# Mutating a minibinder against a Varibaculum DUF4352 protein

The target is a DUF4352 domain-containing protein from Varibaculum.

Target sequence: MRQADSRGGKAAAGDSKKSEKNADNSKLAIGKAVTLDNGLQVSVDSKTEKTDQVGDKYLLVTVTYINTGSEPVDYNEFDWKQTSDSGNMKDPEIPALDEEPLGDGSLKADGTVTGIVPVKPDAASISYFGNIIDKEAAATWLLK

Starting binder: NLDDELSEIEKIERVKELLKEMKEEIEEILDEAREDGKDPKEVRKEIRETKRLYKELIKEVLNQ

Computed backbone of the complex, before any changes:
């Protein structure tokens, strides 16, 4: 079996470590980081409930990017999506808060950025998609 | 004071309307970008500009 959980079957010489890392980024615990193929390390560090300036509640998810690759990596809070218990996947929320969410920028090699991705208070998971138009998650963290 | 209370309620409702409008515009930008395969850098620029505009409108409502 060694490895073959997440892909089409070839038991090529790939190590089980590589297979584990790539194959099982779909149910990460808060605090875990993944390193993506481009060298970007991404983590979901914590979650905090907050009420915004107009009384609506949110879950503020803190995420950190560490660019261990050689090329700049663009980042935006809309690279992330939340998923409900029922499986509805949606873009992040936009609260009326003084602090800015993660926002938009470019992270140079060896750079680090930490920011907030707001989601619904009852979001079950949050996923990173690599860029704003990607259609498949690169990693998913459980929030419950 | 009743006048102050009504003003605060109206501010909150106006901000909620602006947030809804911003969310709808960003959803439209994202939908078009995904349909058309737009350059992610241009999409991020559109979102940044939209957020800047609405943030300024919201700030004006909240700050008198």
């Amino acid at each position: 079996m060694r490895q073959a959980d997440s892909r089409g079957g070839k038991a090529a010489a790939g190590d089980s470590k590589k297979s584990e890392k790539n194959a099982d980024n779909s149910k990460l615990a808060i605090g875990k980081a993944v390193t993506l193929d481009n060298g970007l390390q991404v983590s979901v560090d914590s979650k905090t409930e907050k009420t915004d300036q107009v009384g609506d509640k949110y879950l503020l998810v803190t995420v950190t990017y560490i660019n261990t690759g050689s090329e700049p990596v663009d980042y935006n809070e809309f690279d992330w999506k939340q998923t409900s218990d029922s499986g509805n996947m949606k873009d992040p929320e936009i609260p009326a808060l003084d602090e800015e969410p993660l926002g938009d920028g470019s992270l140079k090699a060896d750079g680090t950025v930490t920011g907030i991705v707001p989601v619904k208070p009852d979001a079950a998971s949050i996923s990173y998609f690599g860029n704003i138009i990607d259609k498949e998650a690169a990693a998913t963290w459980l929030l419950k | 004071n009743l006048d102050d209370e009504l003003s605060e309620i109206e501010k909150i409702e106006r901000v909620k309307e602006l947030l809804k409008e911003m969310k709808e515009e960003i959803e439209e930008i994202l939908d078009e970008a995904r349909e058309d395969g737009k350059d992610p850098k241009e999409v991020r620029k559109e979102i940044r500009e939209t957020k800047r505009l609405y943030k300024e409108l919201i700030k004006e409502v909240l700050n008198q």

All structures and binding effects described here come from computation, not measurement.

## 1. R34→K

R34→K seems to diminish predicted affinity. In the parent, this helix 1 arginine forms a salt bridge with the target's D91, hydrogen-bonds to the I132 backbone and lies against I133, despite the like charge of K81 nearby. With lysine, the binder cannot be placed reliably. The charge is preserved, so the position probably needs the reach and multiple donors of the guanidinium group.

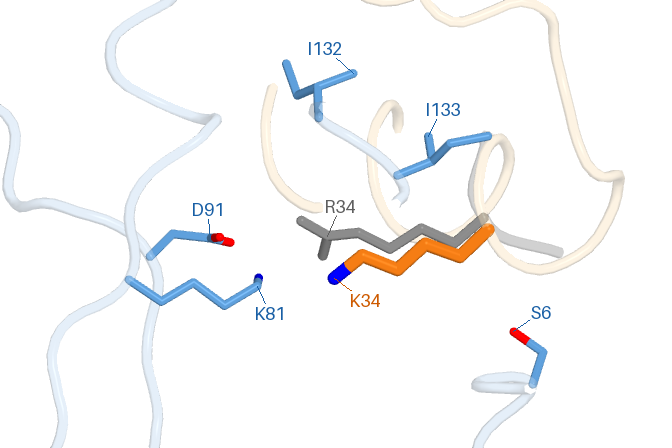
R34→K beside target K81, D91, I132 and I133, with the old side chain gray, the new one orange and target residues blue. Each close-up shows one of several predicted models, with close polar atoms joined by dashes; the discussion ignores those that don't recur across predictions.

## 2. A33→Q

Once A33→Q is in the sequence, affinity is expected to be lower. The helix 1 alanine only grazes the target's I133, and the glutamine variant has no well-defined binding mode. There may be too little room for a longer side chain.

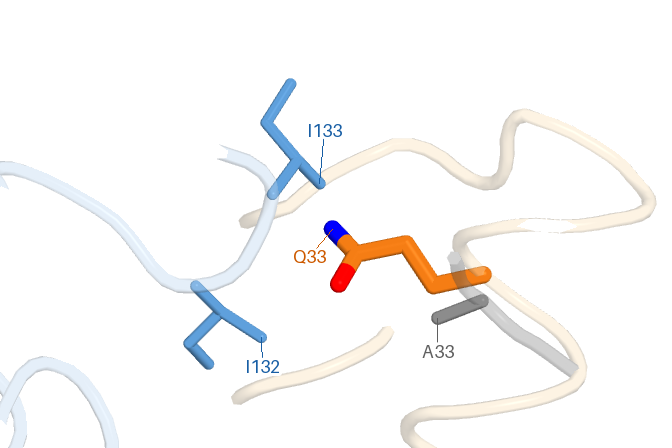
A33→Q near target I132 and I133.

## 3. M22→R

For the binder carrying M22→R, modelled association is less favorable than for the parent. The helix 1 methionine rests on the target's I94, while the arginine variant has no dependable placement. A charged group is plausibly a poor partner for this nonpolar surface.

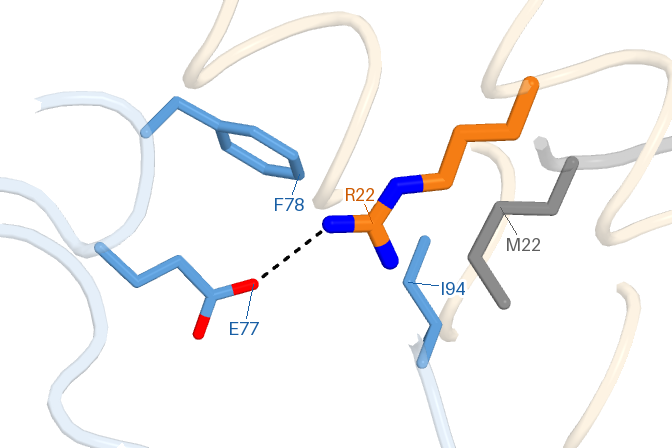
M22→R with target E77, F78 and I94.

## 4. M22→W

The mutation M22→W brings a large improvement in predicted binding. Tryptophan meets the same target residue as methionine, I94, and its broad ring presumably covers it better. Elsewhere, the binder's K23 leaves I94, and its K51 switches salt-bridge partner from the target's E77 to E100. This variant becomes the parent.

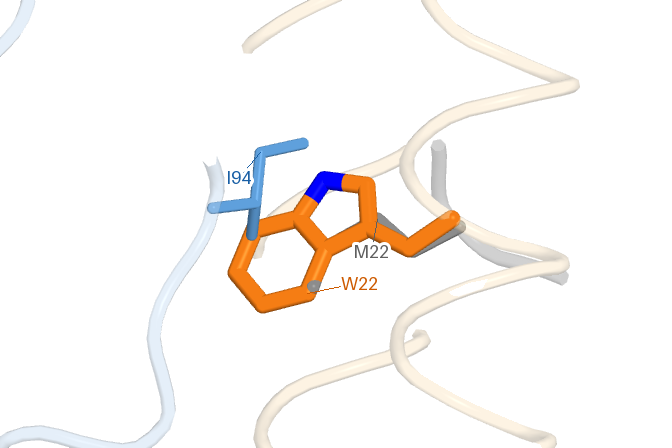
M22→W at target I94.

## 5. P40→L

Incorporating P40→L is predicted to boost affinity. The helix 2 proline touches the target's I133; leucine keeps that contact and reaches N131 too. The wider coverage of this loop may explain the gain, although the binder's L30 and I47 lose contact with target I132. L40 is carried forward with W22.

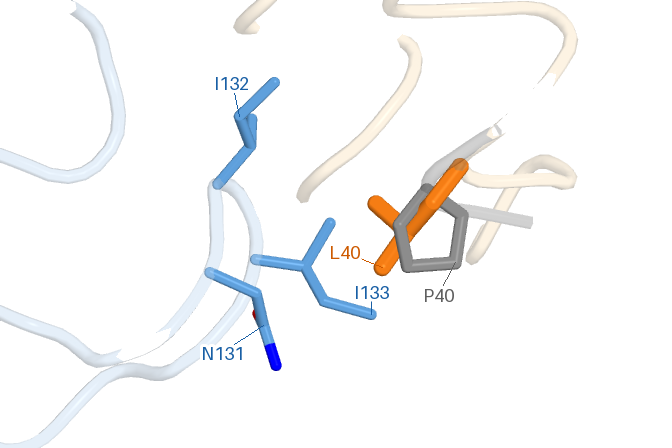
P40→L beside target N131, I132 and I133.

## 6. I47→Q

I47→Q appears to weaken computed binding. The helix 2 isoleucine sits against the target's F78. Glutamine stays there and adds a hydrogen bond to N76, but the binder's R44 loses contacts with target D74, D104 and G105. New contacts elsewhere, including a salt bridge from binder K16 to target D56, do not make up the difference. I suspect the F78 ring is better served by a hydrocarbon than an amide.

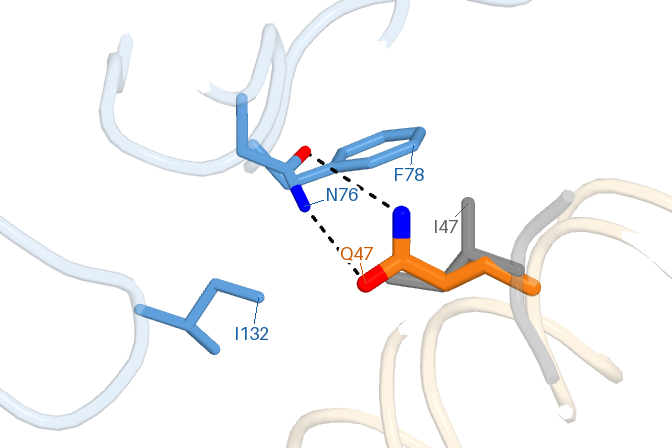
I47→Q with target N76, F78 and I132.

## 7. L62→V

With L62→V in the sequence, predicted affinity is much lower. This leucine, near the end of helix 2, only brushes the target's Q53, and valine makes no persistent contact. So small a loss does not explain the drop. Valine's poorer helix propensity, or looser packing within the binder, might contribute.

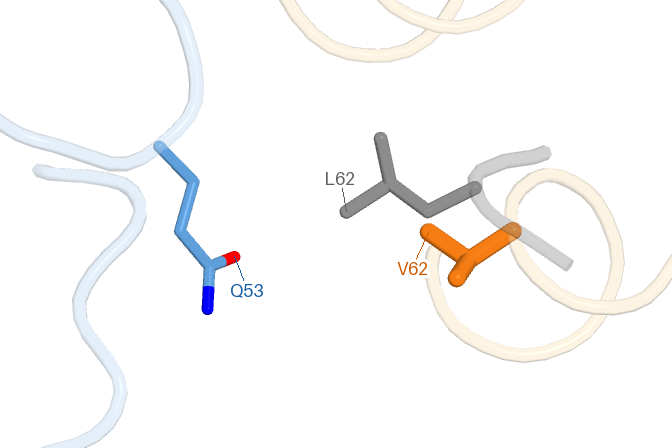
L62→V near target Q53.

## 8. I26→V

For the I26→V variant, modelled association is strongly disfavored relative to the parent. From helix 1, isoleucine touches the target's F78 and I94. Valine still reaches both, but the binder's L19 loses contact with I94. Since the mutation removes just one carbon, the size of the penalty suggests a closely fitted site.

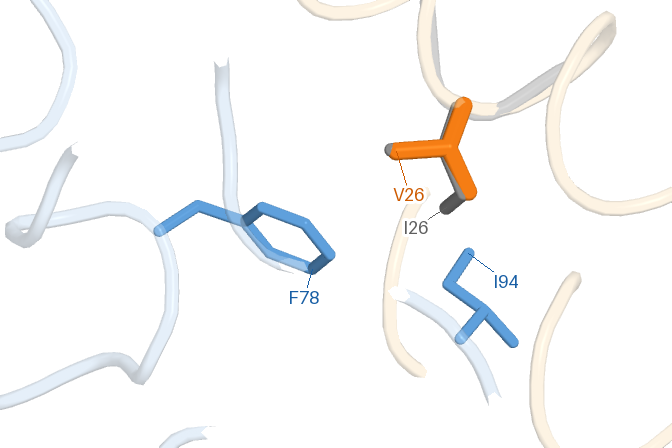
I26→V with target F78 and I94.

## 9. A33→L

The binder receives A33→L, and the predicted result is a steep decline in binding. Alanine's glancing contact with the target's I133 gives way to a complex that cannot be modelled with confidence. Polar glutamine and nonpolar leucine both do worse here, which points to size as the likely problem.

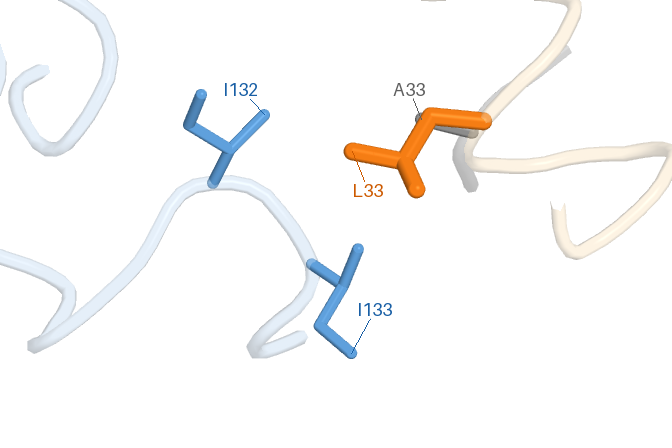
A33→L near target I132 and I133.

## 10. R48→F

Introducing R48→F is expected to leave affinity about the same. The helix 2 arginine lies against the target's D104 and forms a salt bridge with it, whereas phenylalanine finds no lasting partner. That ion pair apparently adds little, perhaps because water competes for both charges. The parent keeps R48.

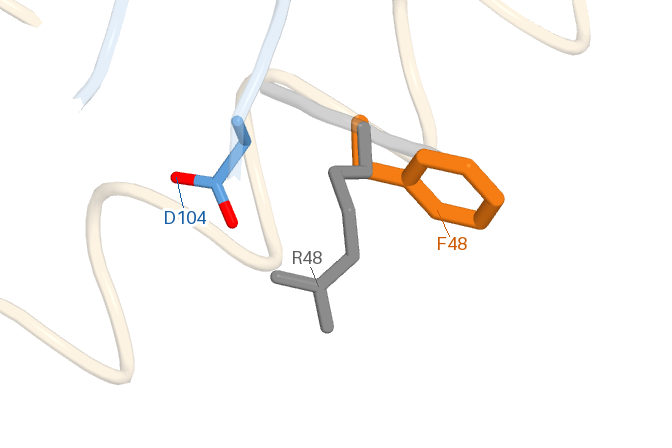
R48→F near target D104.

## 11. L19→Y

L19→Y seems to reduce predicted affinity. The helix 1 leucine contacts the target's I94 and A96, and tyrosine adds P95. However, the binder's I12 and V15 both come away from target V54, and its K23 now sits near the like charge of target K120. The larger ring may gain its local contact by displacing the start of the helix.

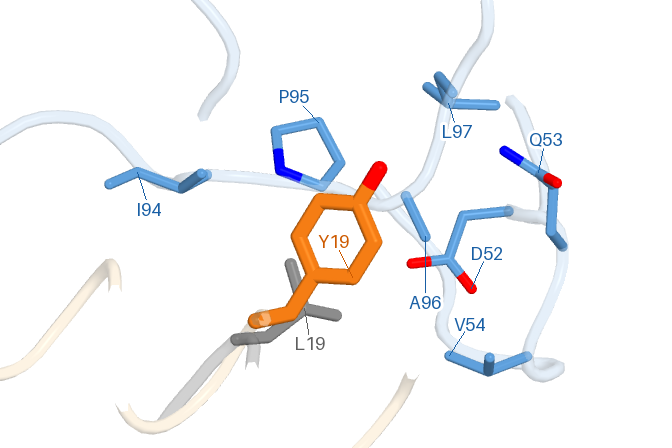
L19→Y with target V54, I94, P95 and A96.

## 12. R44→A

Once R44→A is present, computed affinity is higher. In the parent, this helix 2 arginine forms salt bridges with the target's D74 and D104 and hydrogen-bonds to the G105 backbone. Alanine simply touches D104, and the binder's L30 regains target I132. The arginine's interactions may not repay the cost of ordering and desolvating it, and a small residue may let the helices settle better. A44 joins W22 and L40 in the parent.

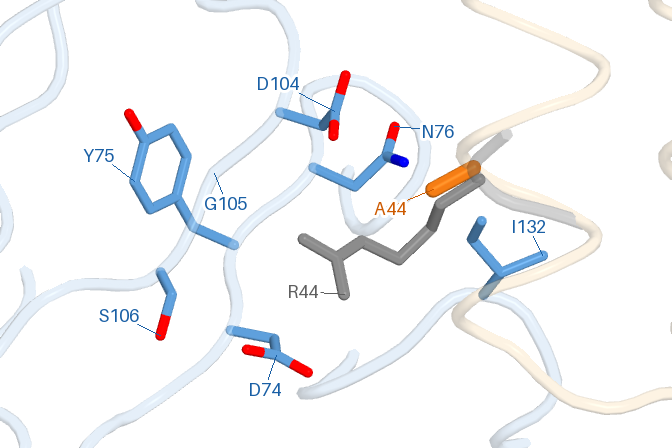
R44→A with target D74, D104, G105 and I132.

## 13. K51→N

For the binder carrying K51→N, predicted association is on par with the parent. The helix 2 lysine pairs with the target's E77 in the current parent, while the shorter, neutral asparagine holds no consistent contact. As at position 48, the salt bridge looks dispensable. The mutation is not retained.

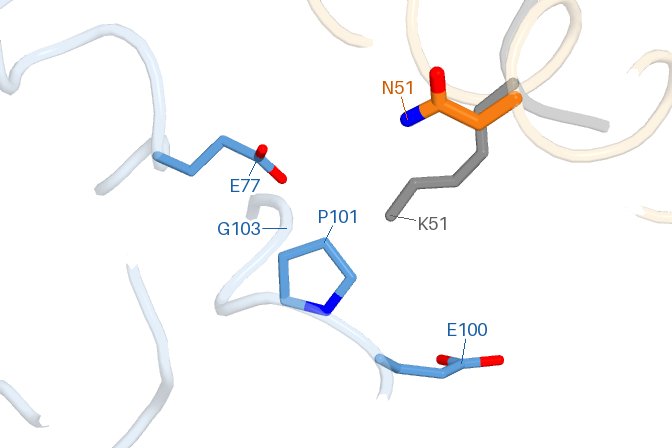
K51→N near target E77 and E100.

## 14. K55→R

The change K55→R makes essentially no difference to modelled binding. Arginine preserves this helix 2 lysine's salt bridge with the target's E100, lies against that residue and adds hydrogen bonds to the L97 and D98 backbone. Meanwhile, binder L62 gains contact with target Q53, and binder K23 loses its salt bridge to target E93. The gains and the loss may offset each other, and K55 stays.

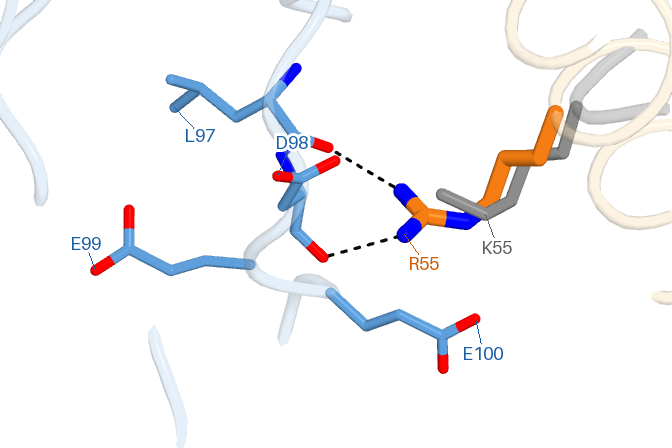
K55→R with target L97, D98 and E100.

## 15. R34→L

Incorporating R34→L is predicted to cut affinity sharply. Leucine keeps the contact with the target's I133 but can make neither the D91 salt bridge nor the hydrogen bond to the I132 backbone. Relieving the repulsion from target K81 evidently does not compensate. Together with the lysine result, this suggests that arginine's particular polar geometry matters here.

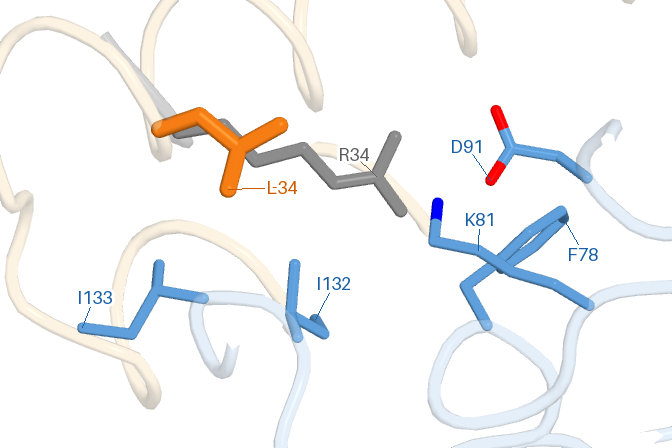
R34→L with target K81, D91, I132 and I133.

## 16. L30→S

L30→S appears to diminish computed affinity greatly. The helix 1 leucine nestles among the target's F78, D91 and I132; serine loses F78 and only skims the others. The binder's R34 also loses its D91 salt bridge, I26 leaves target I94, and A44 leaves target D104. Contacts gained by binder K16, L19 and V43 do not rescue the variant. Leucine probably both fills a hollow and holds its neighbors in register.

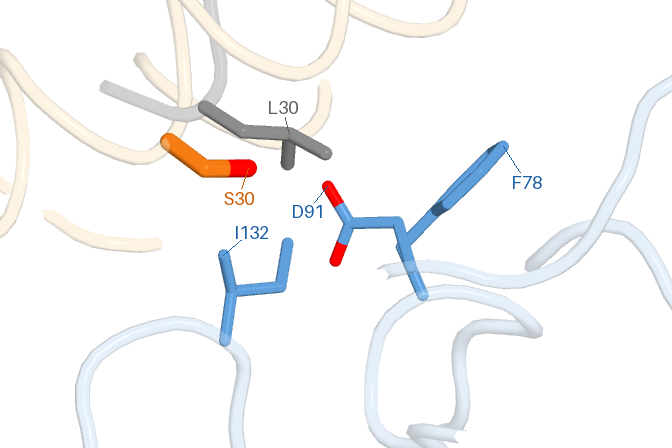
L30→S with target F78, D91 and I132.

## 17. W22→R

With W22→R in place, affinity is expected to be far lower. Arginine still lies against the target's I94 and even hydrogen-bonds to its backbone, but that seems a poor exchange for the indole ring. Arginine has now fallen short of both methionine and tryptophan, consistent with a preference for a large, uncharged side chain.

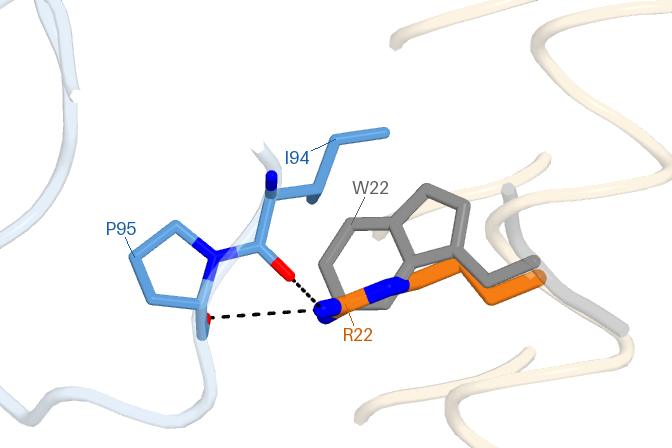
W22→R with target I94 and P95.

## 18. K41→R

For the K41→R variant, modelled association roughly matches the parent. Either side chain extends from helix 2 to form a salt bridge with the target's D74. Unlike position 34, this site seems indifferent to which group carries the charge. The parent retains lysine.

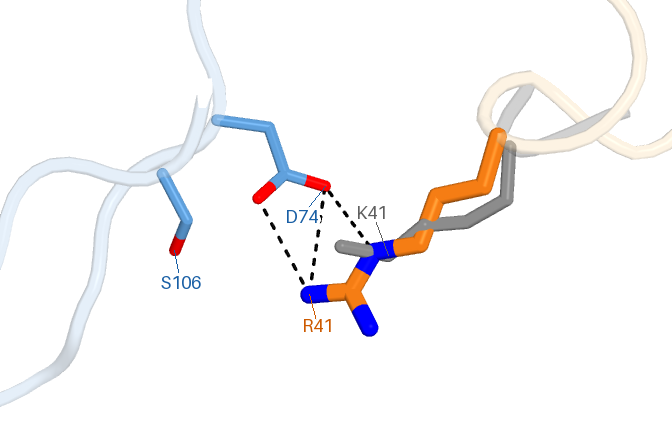
K41→R with target D74 and S106.

## 19. I26→W

The mutation I26→W causes a large decline in predicted binding. Tryptophan touches the target's F78 and I94, as isoleucine does, but binder L19 loses target A96 and binder L30 loses target D91. The bulky ring may push helix 1 out of position. With valine also much worse, the site appears sensitive to size in both directions.

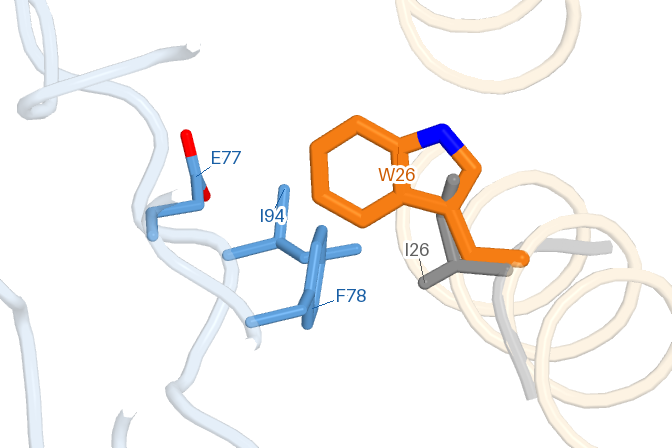
I26→W with target F78 and I94.

## What the predictions favor for this target

The best design carries M22→W + P40→L + R44→A. Its interface is modelled with confidence, and its predicted binding is far better than that of the starting binder.

Final binder: NLDDELSEIEKIERVKELLKEWKEEIEEILDEAREDGKDLKEVAKEIRETKRLYKELIKEVLNQ

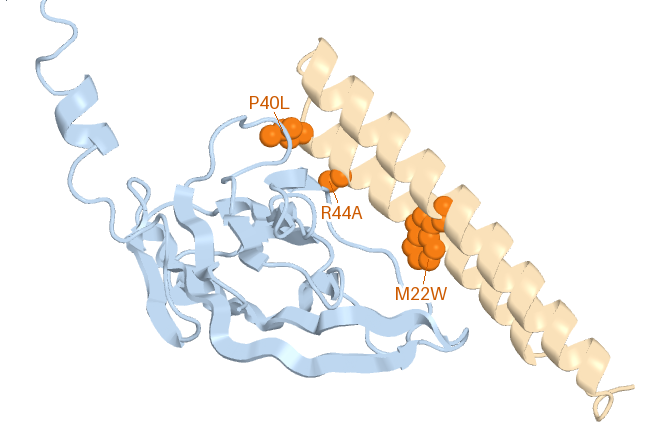
The final complex, with the target pale blue, the binder pale orange and the side chains that differ from the start as orange spheres.

The predictions favor well-fitted nonpolar side chains over the target's F78, I94 and I132. On the binder, that means tryptophan at 22, isoleucine at 26, leucine at 30 and isoleucine at 47. Leucine at 19 meets target A96 and appears to suit the nearby contacts of binder I12 and V15 with target V54. Leucine at 40 does better than proline beside the target's N131 loop.

The charged residue with the strongest support is the binder's R34, which links target D91 to the I132 backbone and is replaced adequately by neither lysine nor leucine. Helix 2 is more permissive about charge. The salt bridges from 48 and 51 can each be lost with little predicted effect, lysine and arginine serve equally at 41 and 55, and alanine is preferred to arginine at 44.

The models argue against enlarging A33, resizing I26, putting tyrosine at 19, or introducing the polar residues tried at 22, 30 and 47. They also favor keeping L62, though its faint contact does not explain why. Extra hydrogen bonds alone bring no predicted gain in these variants, so the fit of the nonpolar surface looks the better guide.